Variants of a nanobody against a Kineococcus Knr4/Smi1-like protein

The starting design was a nanobody (VHH) that sat against a strand and an adjoining helix near the C-terminus of its target, a Knr4/Smi1-like domain-containing protein from Kineococcus. All structures and binding changes described here were computational predictions, not experimental observations.

Target sequence: MTPNSPVDRHHVVRAARRAPAAAPAARVPAPDPEADRVTRTVERLRAQWTRCGADIAAHLRPGVDEARLDAVERQLGLLMPRGARAWWRAVDGVDPVRTAYRTSAPTVGPGGWVPLTLDEAVRRASGRGPGLAAPPALLPLFARDEELIAVRLGSSRTVVELVVVSEDGEGYQHSWRVGLDELLGTWADAMLAAVHWLPDAHDWVTDPFALQALPRAELLD

Starting design: EVQLVESGGGLVQPGGSLTLSCAASGSISNFYFMAWYRQAPGKKRELVAGIFVDGIPRYMDSVKGRFTISRDNAKNSVYLQMNSLRAEDTAVYYCTAQGGYGGSRDRIVYWGQGTLVTVSS

Predicted complex (target, then binder):
């Protein structure tokens, strides 16, 4: 018994929904707050690296497009979490820095992690080519010595974990797991408080007093 | 390539004093931050005191007012003056240094061999 529903022009008007006014974004994908936080936090990191003049700022590769990410998912047979897609859409790792003072790729600062290119990540996830291989179903984003920070493929959440992987195929799972957005935010906060770039030395240094006072300091090792 | 050598450890009575020295094989003016850590038997290694290249010191609360860190760039040395020593200060003390040696040295922290301090009656 709703007179407004069947017999009034209100019923017709209510049924006639209009397309959103933002025509250029008419095919806007469903919101993903976690992926959006990754995008914003990457922007914070890039701004901080640029502001302090860290070597990594000049060596970040442009992000990949959606088609490349789709191809990687087909190749690996598993979907990337949307936060991981957001990461590689923003940046595609770093190239090695070839200077008189440096023989290795520049790092993010906190923890000394090197962002991998998507190609390097796929090679490690597939067990092919040089470099430390990732365990099955993990896609690495960062590398350091015998350790990887990797995201689990096929998951709806973008959670990363510290992994130690030997060349003989024995995997080691680190105890901490964290959202990618939280990890990146922790690095951004650490660069404000404890992890500083020395332009003249082309080197990162850490104030351990400030570092241990930060929340989630175990992520900054 | 940089070596750090600690000295000055020993046995001392409660309330006593010791000065630890850390001599570097290279110029310490190149290091952004130098610090002393200690490790007591059965415990994790802990930060004690540190000093920046500009001379600004930092101390853990447990040693504030009793310990003083200093650096002497001319002697390539860092010192830890420890006063009013307590049994809980008993540990092996390690000198560390970081920064200032080119970009290929990310995350490199140099460590000395350690010097034992025993506070006992």
């Amino acid at each position: 018994m709703t007179p407004n529903s069947p017999v009034d022009r209100h019923h017709v008007v209510r049924a006639a929904r209009r397309a959103p006014a933002a025509a250029p974004a008419a095919r806007v994908p469903a919101p993903d707050p976690e992926a959006d936080r990754v995008t914003r936090t990457v922007e914070r990191l890039r701004a901080q690296w640029t502001r302090c003049g860290a070597d990594i700022a000049a060596h970040l590769r442009p992000g990949v497009d959606e088609a490349r990410l789709d191809a990687v998912e087909r190749q690996l047979g598993l979907l990337m979490p949307r936060g991981a897609r957001a990461w590689w859409r923003a940046v595609d790792g770093v190239d090695p820095v070839r200077t008189a003072y440096r023989t290795s790729a520049p790092t993010v600062g906190p923890g000394g992690w090197v962002p991998l290119t998507l190609d390097e990540a796929v090679r490690r996830a597939s067990g092919r080519g040089p470099g430390l291989a990732a365990p099955p179903a993990l896609l690495p984003l960062f590398a350091r010595d015998e350790e990887l920070i990797a995201v689990r493929l096929g998951s709806s959440r973008t959670v990363v974990e510290l992994v130690v992987v030997s060349e003989d195929g024995e995997g080691y799972q680190h105890s901490w797991r964290v959202g990618l957005d939280e990890l990146l935010g922790t690095w951004a906060d650490a660069m404000l408080a404890a992890v500083h770039w020395l332009p003249d030395a082309h080197d990162w240094v850490t104030d351990p007093f400030a570092l241990q006072a930060l929340p989630r300091a175990e992520l900054l090792d | 390539e940089v070596q750090l050598v600690e000295s000055g450890g020993g046995l001392v009575q409660p309330g006593g004093s010791l000065t630890l020295s850390c001599a570097a094989s290279g110029s310490i003016s190149n290091f952004y931050f130098m610090a002393w850590y200690r490790q007591a038997p059965g415990k994790k290694r802990e930060l004690v005191a540190g000093i920046f290249v500009d001379g600004i010191p930092r101390y853990m609360d447990s040693v504030k007012g009793r310990f003083t860190i200093s650096r002497d760039n001319a002697k390539n040395s860092v010192y830890l003056q420890m006063n009013s020593l307590r049994a809980e200060d008993t540990a092996v003390y390690y000198c560390t240094a970081q920064g200032g040696y080119g970009g290929s040295r990310d995350r490199i922290v140099y460590w000395g061999q350690g010097t034992l301090v025993t506070v006992s009656s």

Residues are numbered sequentially along each chain, not by an antibody scheme. Binder F33, L47, R58 and M60 gathered around a hydrophobic patch formed by target P208 and F209, while binder F52 and R58 met target D207. Binder Y32 lay against target L198 and V205, and binder Q98 hydrogen-bonded to the backbone of target T206. Further along, CDR3 reached target R102, T107, R144, A201 and W204. This design was the initial baseline.

The first variant changed R to F at position 58, in CDR2, where the arginine formed a salt bridge with target D207 and rested on F209. The mutation was predicted to be a large loss for binding. No reliable pose was obtained, so the cause remained uncertain, although the starting pose may have depended on the salt bridge or lacked room for a rigid ring.

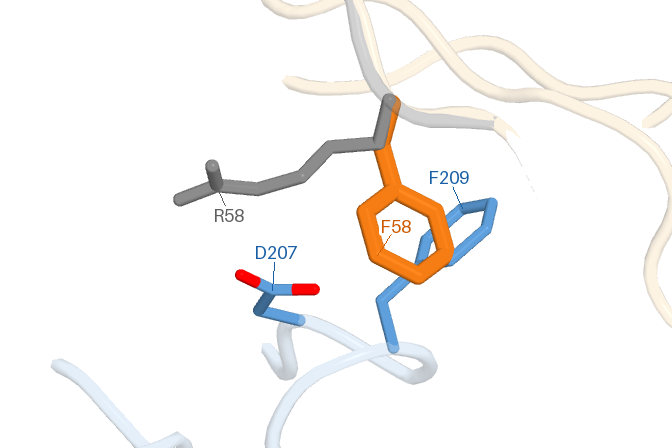
R to F at position 58, laid onto the baseline pose beside target D207 and F209, with the old side chain gray, the new one orange and target residues blue. Dashes in these pictures mark polar contacts in a single prediction; only those that persist from model to model count as bonds in the text.

The next variant combined F to Q at position 33, in CDR1, with G to A at position 102, in CDR3. The phenylalanine had touched target P208 and F209, and the glycine had shared a backbone hydrogen bond with target A201. This variant was expected to bind less strongly than the baseline. Q33 bonded to the backbone of target T206, binder Q98 lost its own bond there, and A102 made no lasting contact. Reduced hydrophobic packing or the lost backbone bonds could have been responsible, but the two mutations could not be separated.

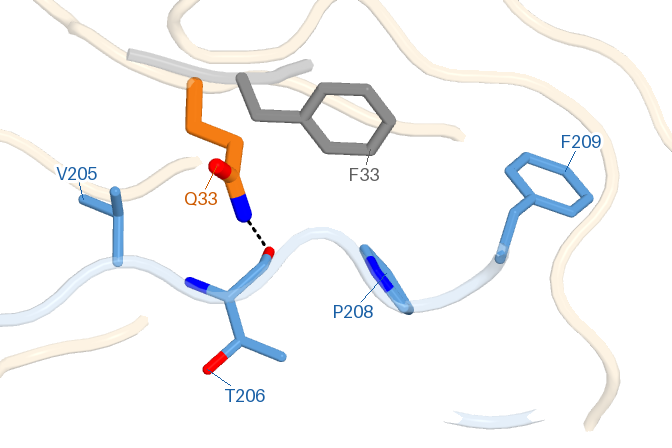
F to Q at position 33, with target V205, T206, P208 and F209.

G to D at position 103 replaced a CDR3 glycine whose backbone hydrogen-bonded to target R102 and A201. The computed consequence for complex formation was a loss. Both bonds disappeared, and the aspartate lay near target D203, suggesting that repulsion between like charges, or reduced backbone freedom, had disturbed the loop.

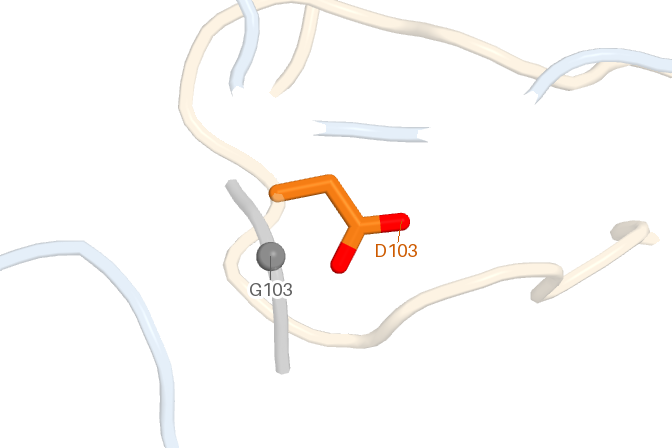
G to D at position 103, with the baseline binder laid onto the variant's pose.

D to N at position 106 and R to G at position 107 were made together in CDR3. D106 had hydrogen-bonded to target T107 and touched W204, while binder R107 had lain against target G111, G112 and R144. When the pair was introduced, the modelled complex was tighter, and this variant became the baseline. The pose shifted: N106 rested on target T107, both new residues bonded through their backbones to target D203, and binder M60 reached target Q212. Removing a positive charge beside target R144 and a negative one from a loop near D203 may both have helped, though neither was tested alone.

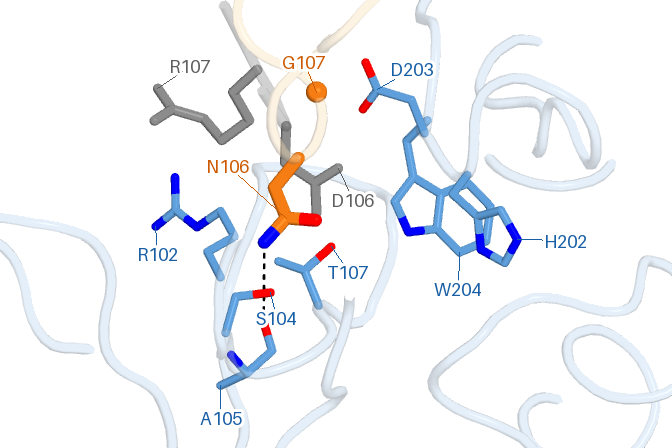
D to N at position 106 and R to G at position 107, with target residues including R102, T107, D203 and W204.

Y to I at position 59 altered a CDR2 residue that only grazed target F209. In the prediction, this was of little consequence for binding, and the baseline was kept. Isoleucine made equally marginal contact, consistent with a position at the edge of the interface.

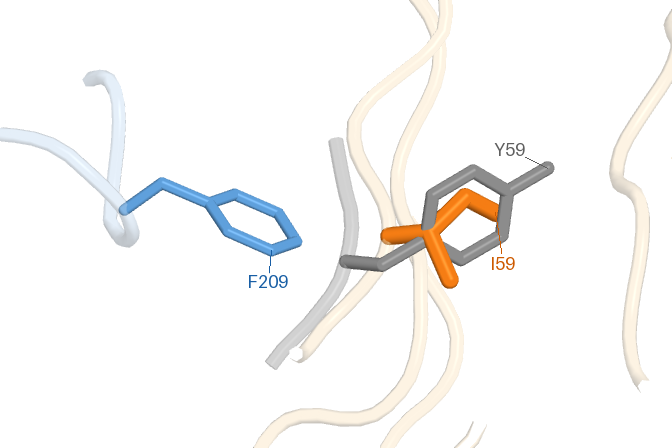
Y to I at position 59, with target F209.

Another variant paired R to K at position 58 with N to K at position 106. In the shifted baseline, R58 touched target F209 but no longer formed its salt bridge, and N106 contacted target T107 and D203. The variant was predicted to bind about as strongly and was not retained. K58 kept the F209 contact and formed a salt bridge with target D207, while K106 bonded to the backbone of target A201 and leaned on D203. The mutations may each have been neutral, or their effects may have cancelled.

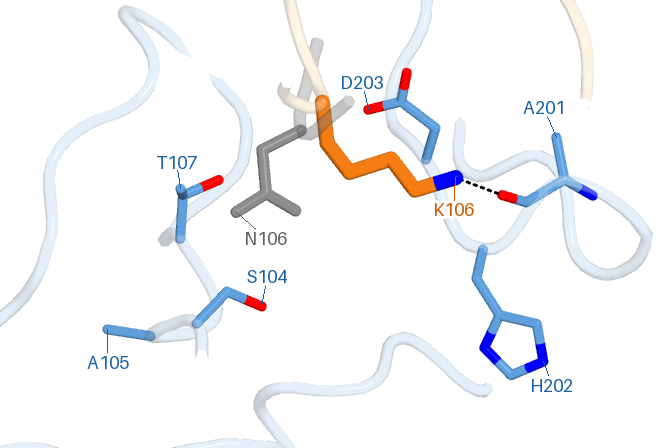
N to K at position 106, with target residues including T107, A201, H202 and D203.

Y to L at position 59 again replaced the tyrosine at the fringe of target F209. The computed effect on complex formation was negligible, and the tyrosine stayed. Leucine also only brushed F209, suggesting that the aromatic ring and hydroxyl contributed little here.

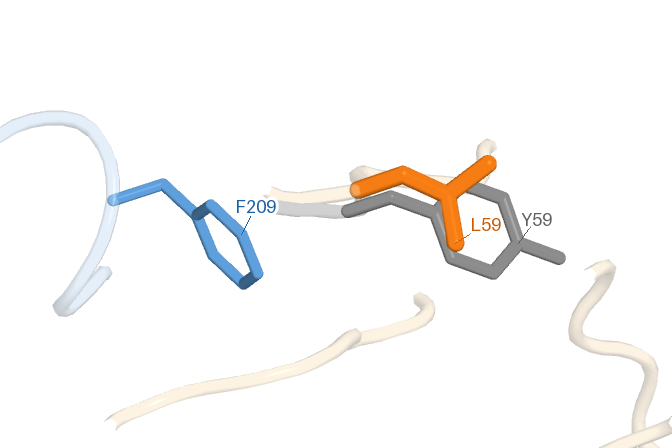
Y to L at position 59, with target F209.

F to L at position 33 put a smaller hydrophobic side chain in place of the ring that contacted target P208 and F209. With this mutation, the modelled complex was tighter, and L33 was carried forward. Leucine touched only P208, but binder F52 now reached target F209 and binder L47 reached target Q212. Binder Y32 and M60 lost their contacts with target L198 and Q212, respectively. The smaller residue probably kept P208 covered while letting its neighbours settle around the helix.

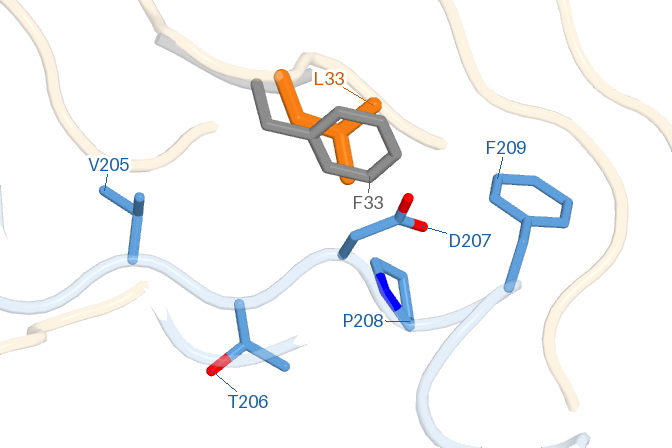
F to L at position 33, with target V205 through F209.

L to F at position 33 was then combined with Y to F at position 59. The leucine had rested on target P208, and the tyrosine had scarcely met F209. Together the mutations were a predicted loss for binding. The pose shifted, F33 again contacted P208 and F209, and F59 remained peripheral. Binder Y32 regained target L198, but the contacts that binder L47 and F52 had just acquired were lost. The preceding single mutation, and the tolerance of position 59, pointed to the restored F33 as the likelier cause.

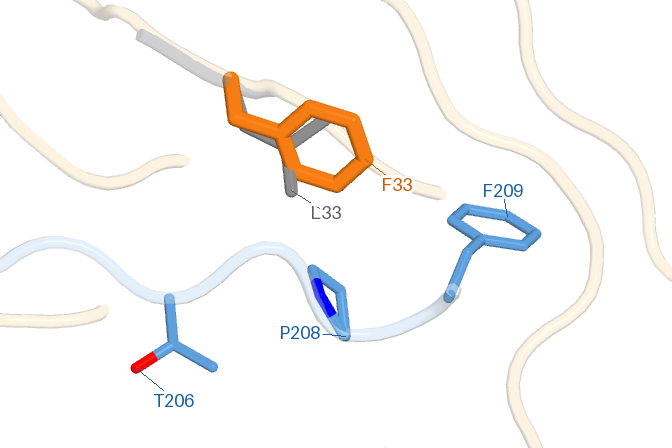
L to F at position 33, with target T206, P208 and F209.

S to Y at position 104 enlarged a CDR3 residue that made only glancing contact with target R102 and A201 through D203. The variant was expected to bind about as strongly as the baseline and was set aside. The tyrosine lay against target T99 and H202, and the contacts did not explain why this added packing brought no benefit.

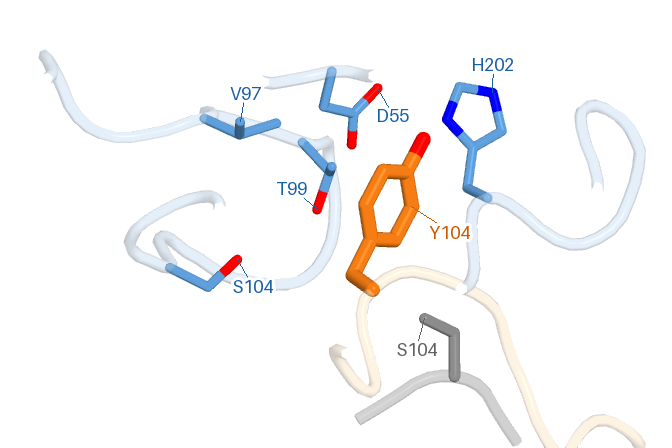
S to Y at binder position 104, with the baseline laid onto the variant's pose near target D55, V97, T99, S104 and H202.

R to N at position 58 shortened and neutralised the side chain lying against target F209. The predicted consequence for complex formation was essentially no difference, and R58 remained. Asparagine preserved the F209 contact, and binder Y32 gained one with target T206. Unlike the earlier phenylalanine, this residue was small and entered a baseline with no salt bridge to lose, either of which could explain the tolerance.

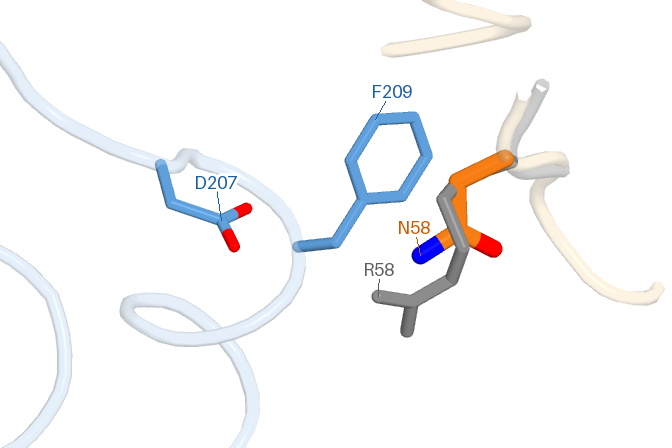
R to N at position 58, with target D207 and F209.

N to Y at position 106 replaced an asparagine that, in this baseline, hydrogen-bonded to target S104 and, through its backbone, to target D203. When the tyrosine was introduced, the computed complex was tighter, and the variant became the baseline. Y106 hydrogen-bonded to target D55 and nestled among target R102, A105, P106, T107, W197 and W204. The backbone of binder G103 also bonded to target R102, and binder R105 formed a salt bridge with target D145. The ring appeared to fill a pocket that aspartate, asparagine and lysine had not, perhaps steadying the surrounding loop.

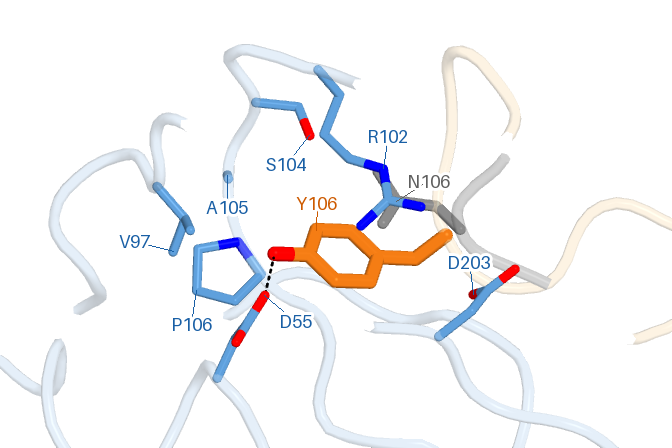
N to Y at position 106, with target residues including D55, R102, A105, P106 and D203.

F to N at position 52 removed a CDR2 ring that lay across target D207 and F209. This was predicted to be a loss for binding. N52 made no persistent contact with the target, and although binder R58 recovered its salt bridge with D207, that apparently did not make up for the missing packing.

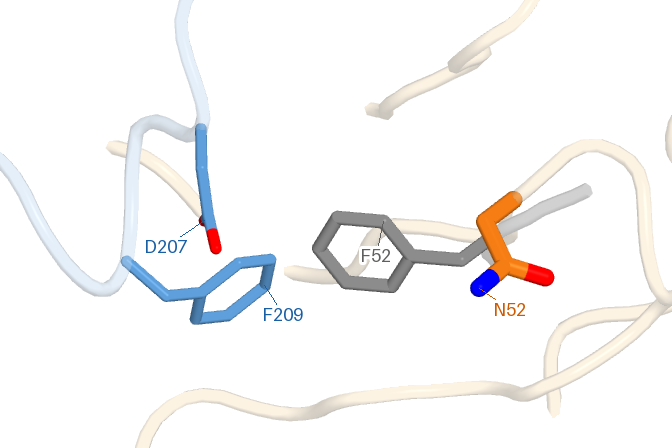
F to N at position 52, with target D207 and F209.

F to K at position 52 exchanged the same ring, beside target D207 and F209, for a flexible, positively charged chain. The variant was predicted to bind less strongly. K52 formed a salt bridge with D207 but did not touch F209. Both replacements thus suggested that hydrophobic cover at this site was worth more than a charge pair.

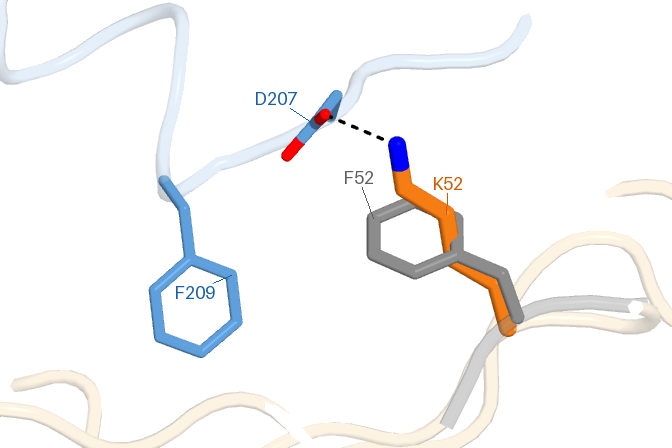
F to K at position 52, with target D207 and F209.

The best design overall carried L33, Y106 and G107 in place of the starting F33, D106 and R107. Its interface was modelled with confidence, and its predicted binding was far better than that of the starting design.

Final design: EVQLVESGGGLVQPGGSLTLSCAASGSISNFYLMAWYRQAPGKKRELVAGIFVDGIPRYMDSVKGRFTISRDNAKNSVYLQMNSLRAEDTAVYYCTAQGGYGGSRYGIVYWGQGTLVTVSS

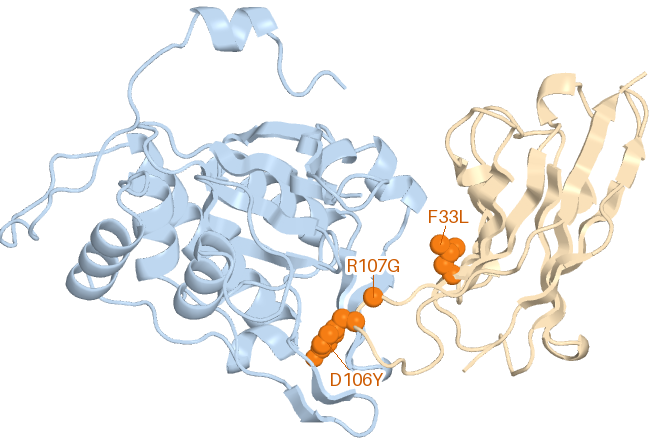
The whole final complex, with the target pale blue, the binder pale orange and the side chains that differ from the start as orange spheres.

Overall, the predictions favored a binder that held two neighbouring sites. Around target P208 and F209, they favored hydrophobic packing, with leucine over phenylalanine at binder position 33 and phenylalanine at 52, supported by L47 and M60. In the pocket lined by target D55, W197 and W204, they favored tyrosine at binder position 106, accompanied by glycines at 103 and 107 whose backbones bonded to target R102 and D203. Binder Y32, Q98 and R105 supplied further contacts but were not varied, while positions 59 and 104 tolerated the substitutions tried. The predictions argued against polar or charged replacements at binder position 52, an acidic residue at 103, phenylalanine at 58 in the starting pose and, less certainly, a positive charge beside target R144.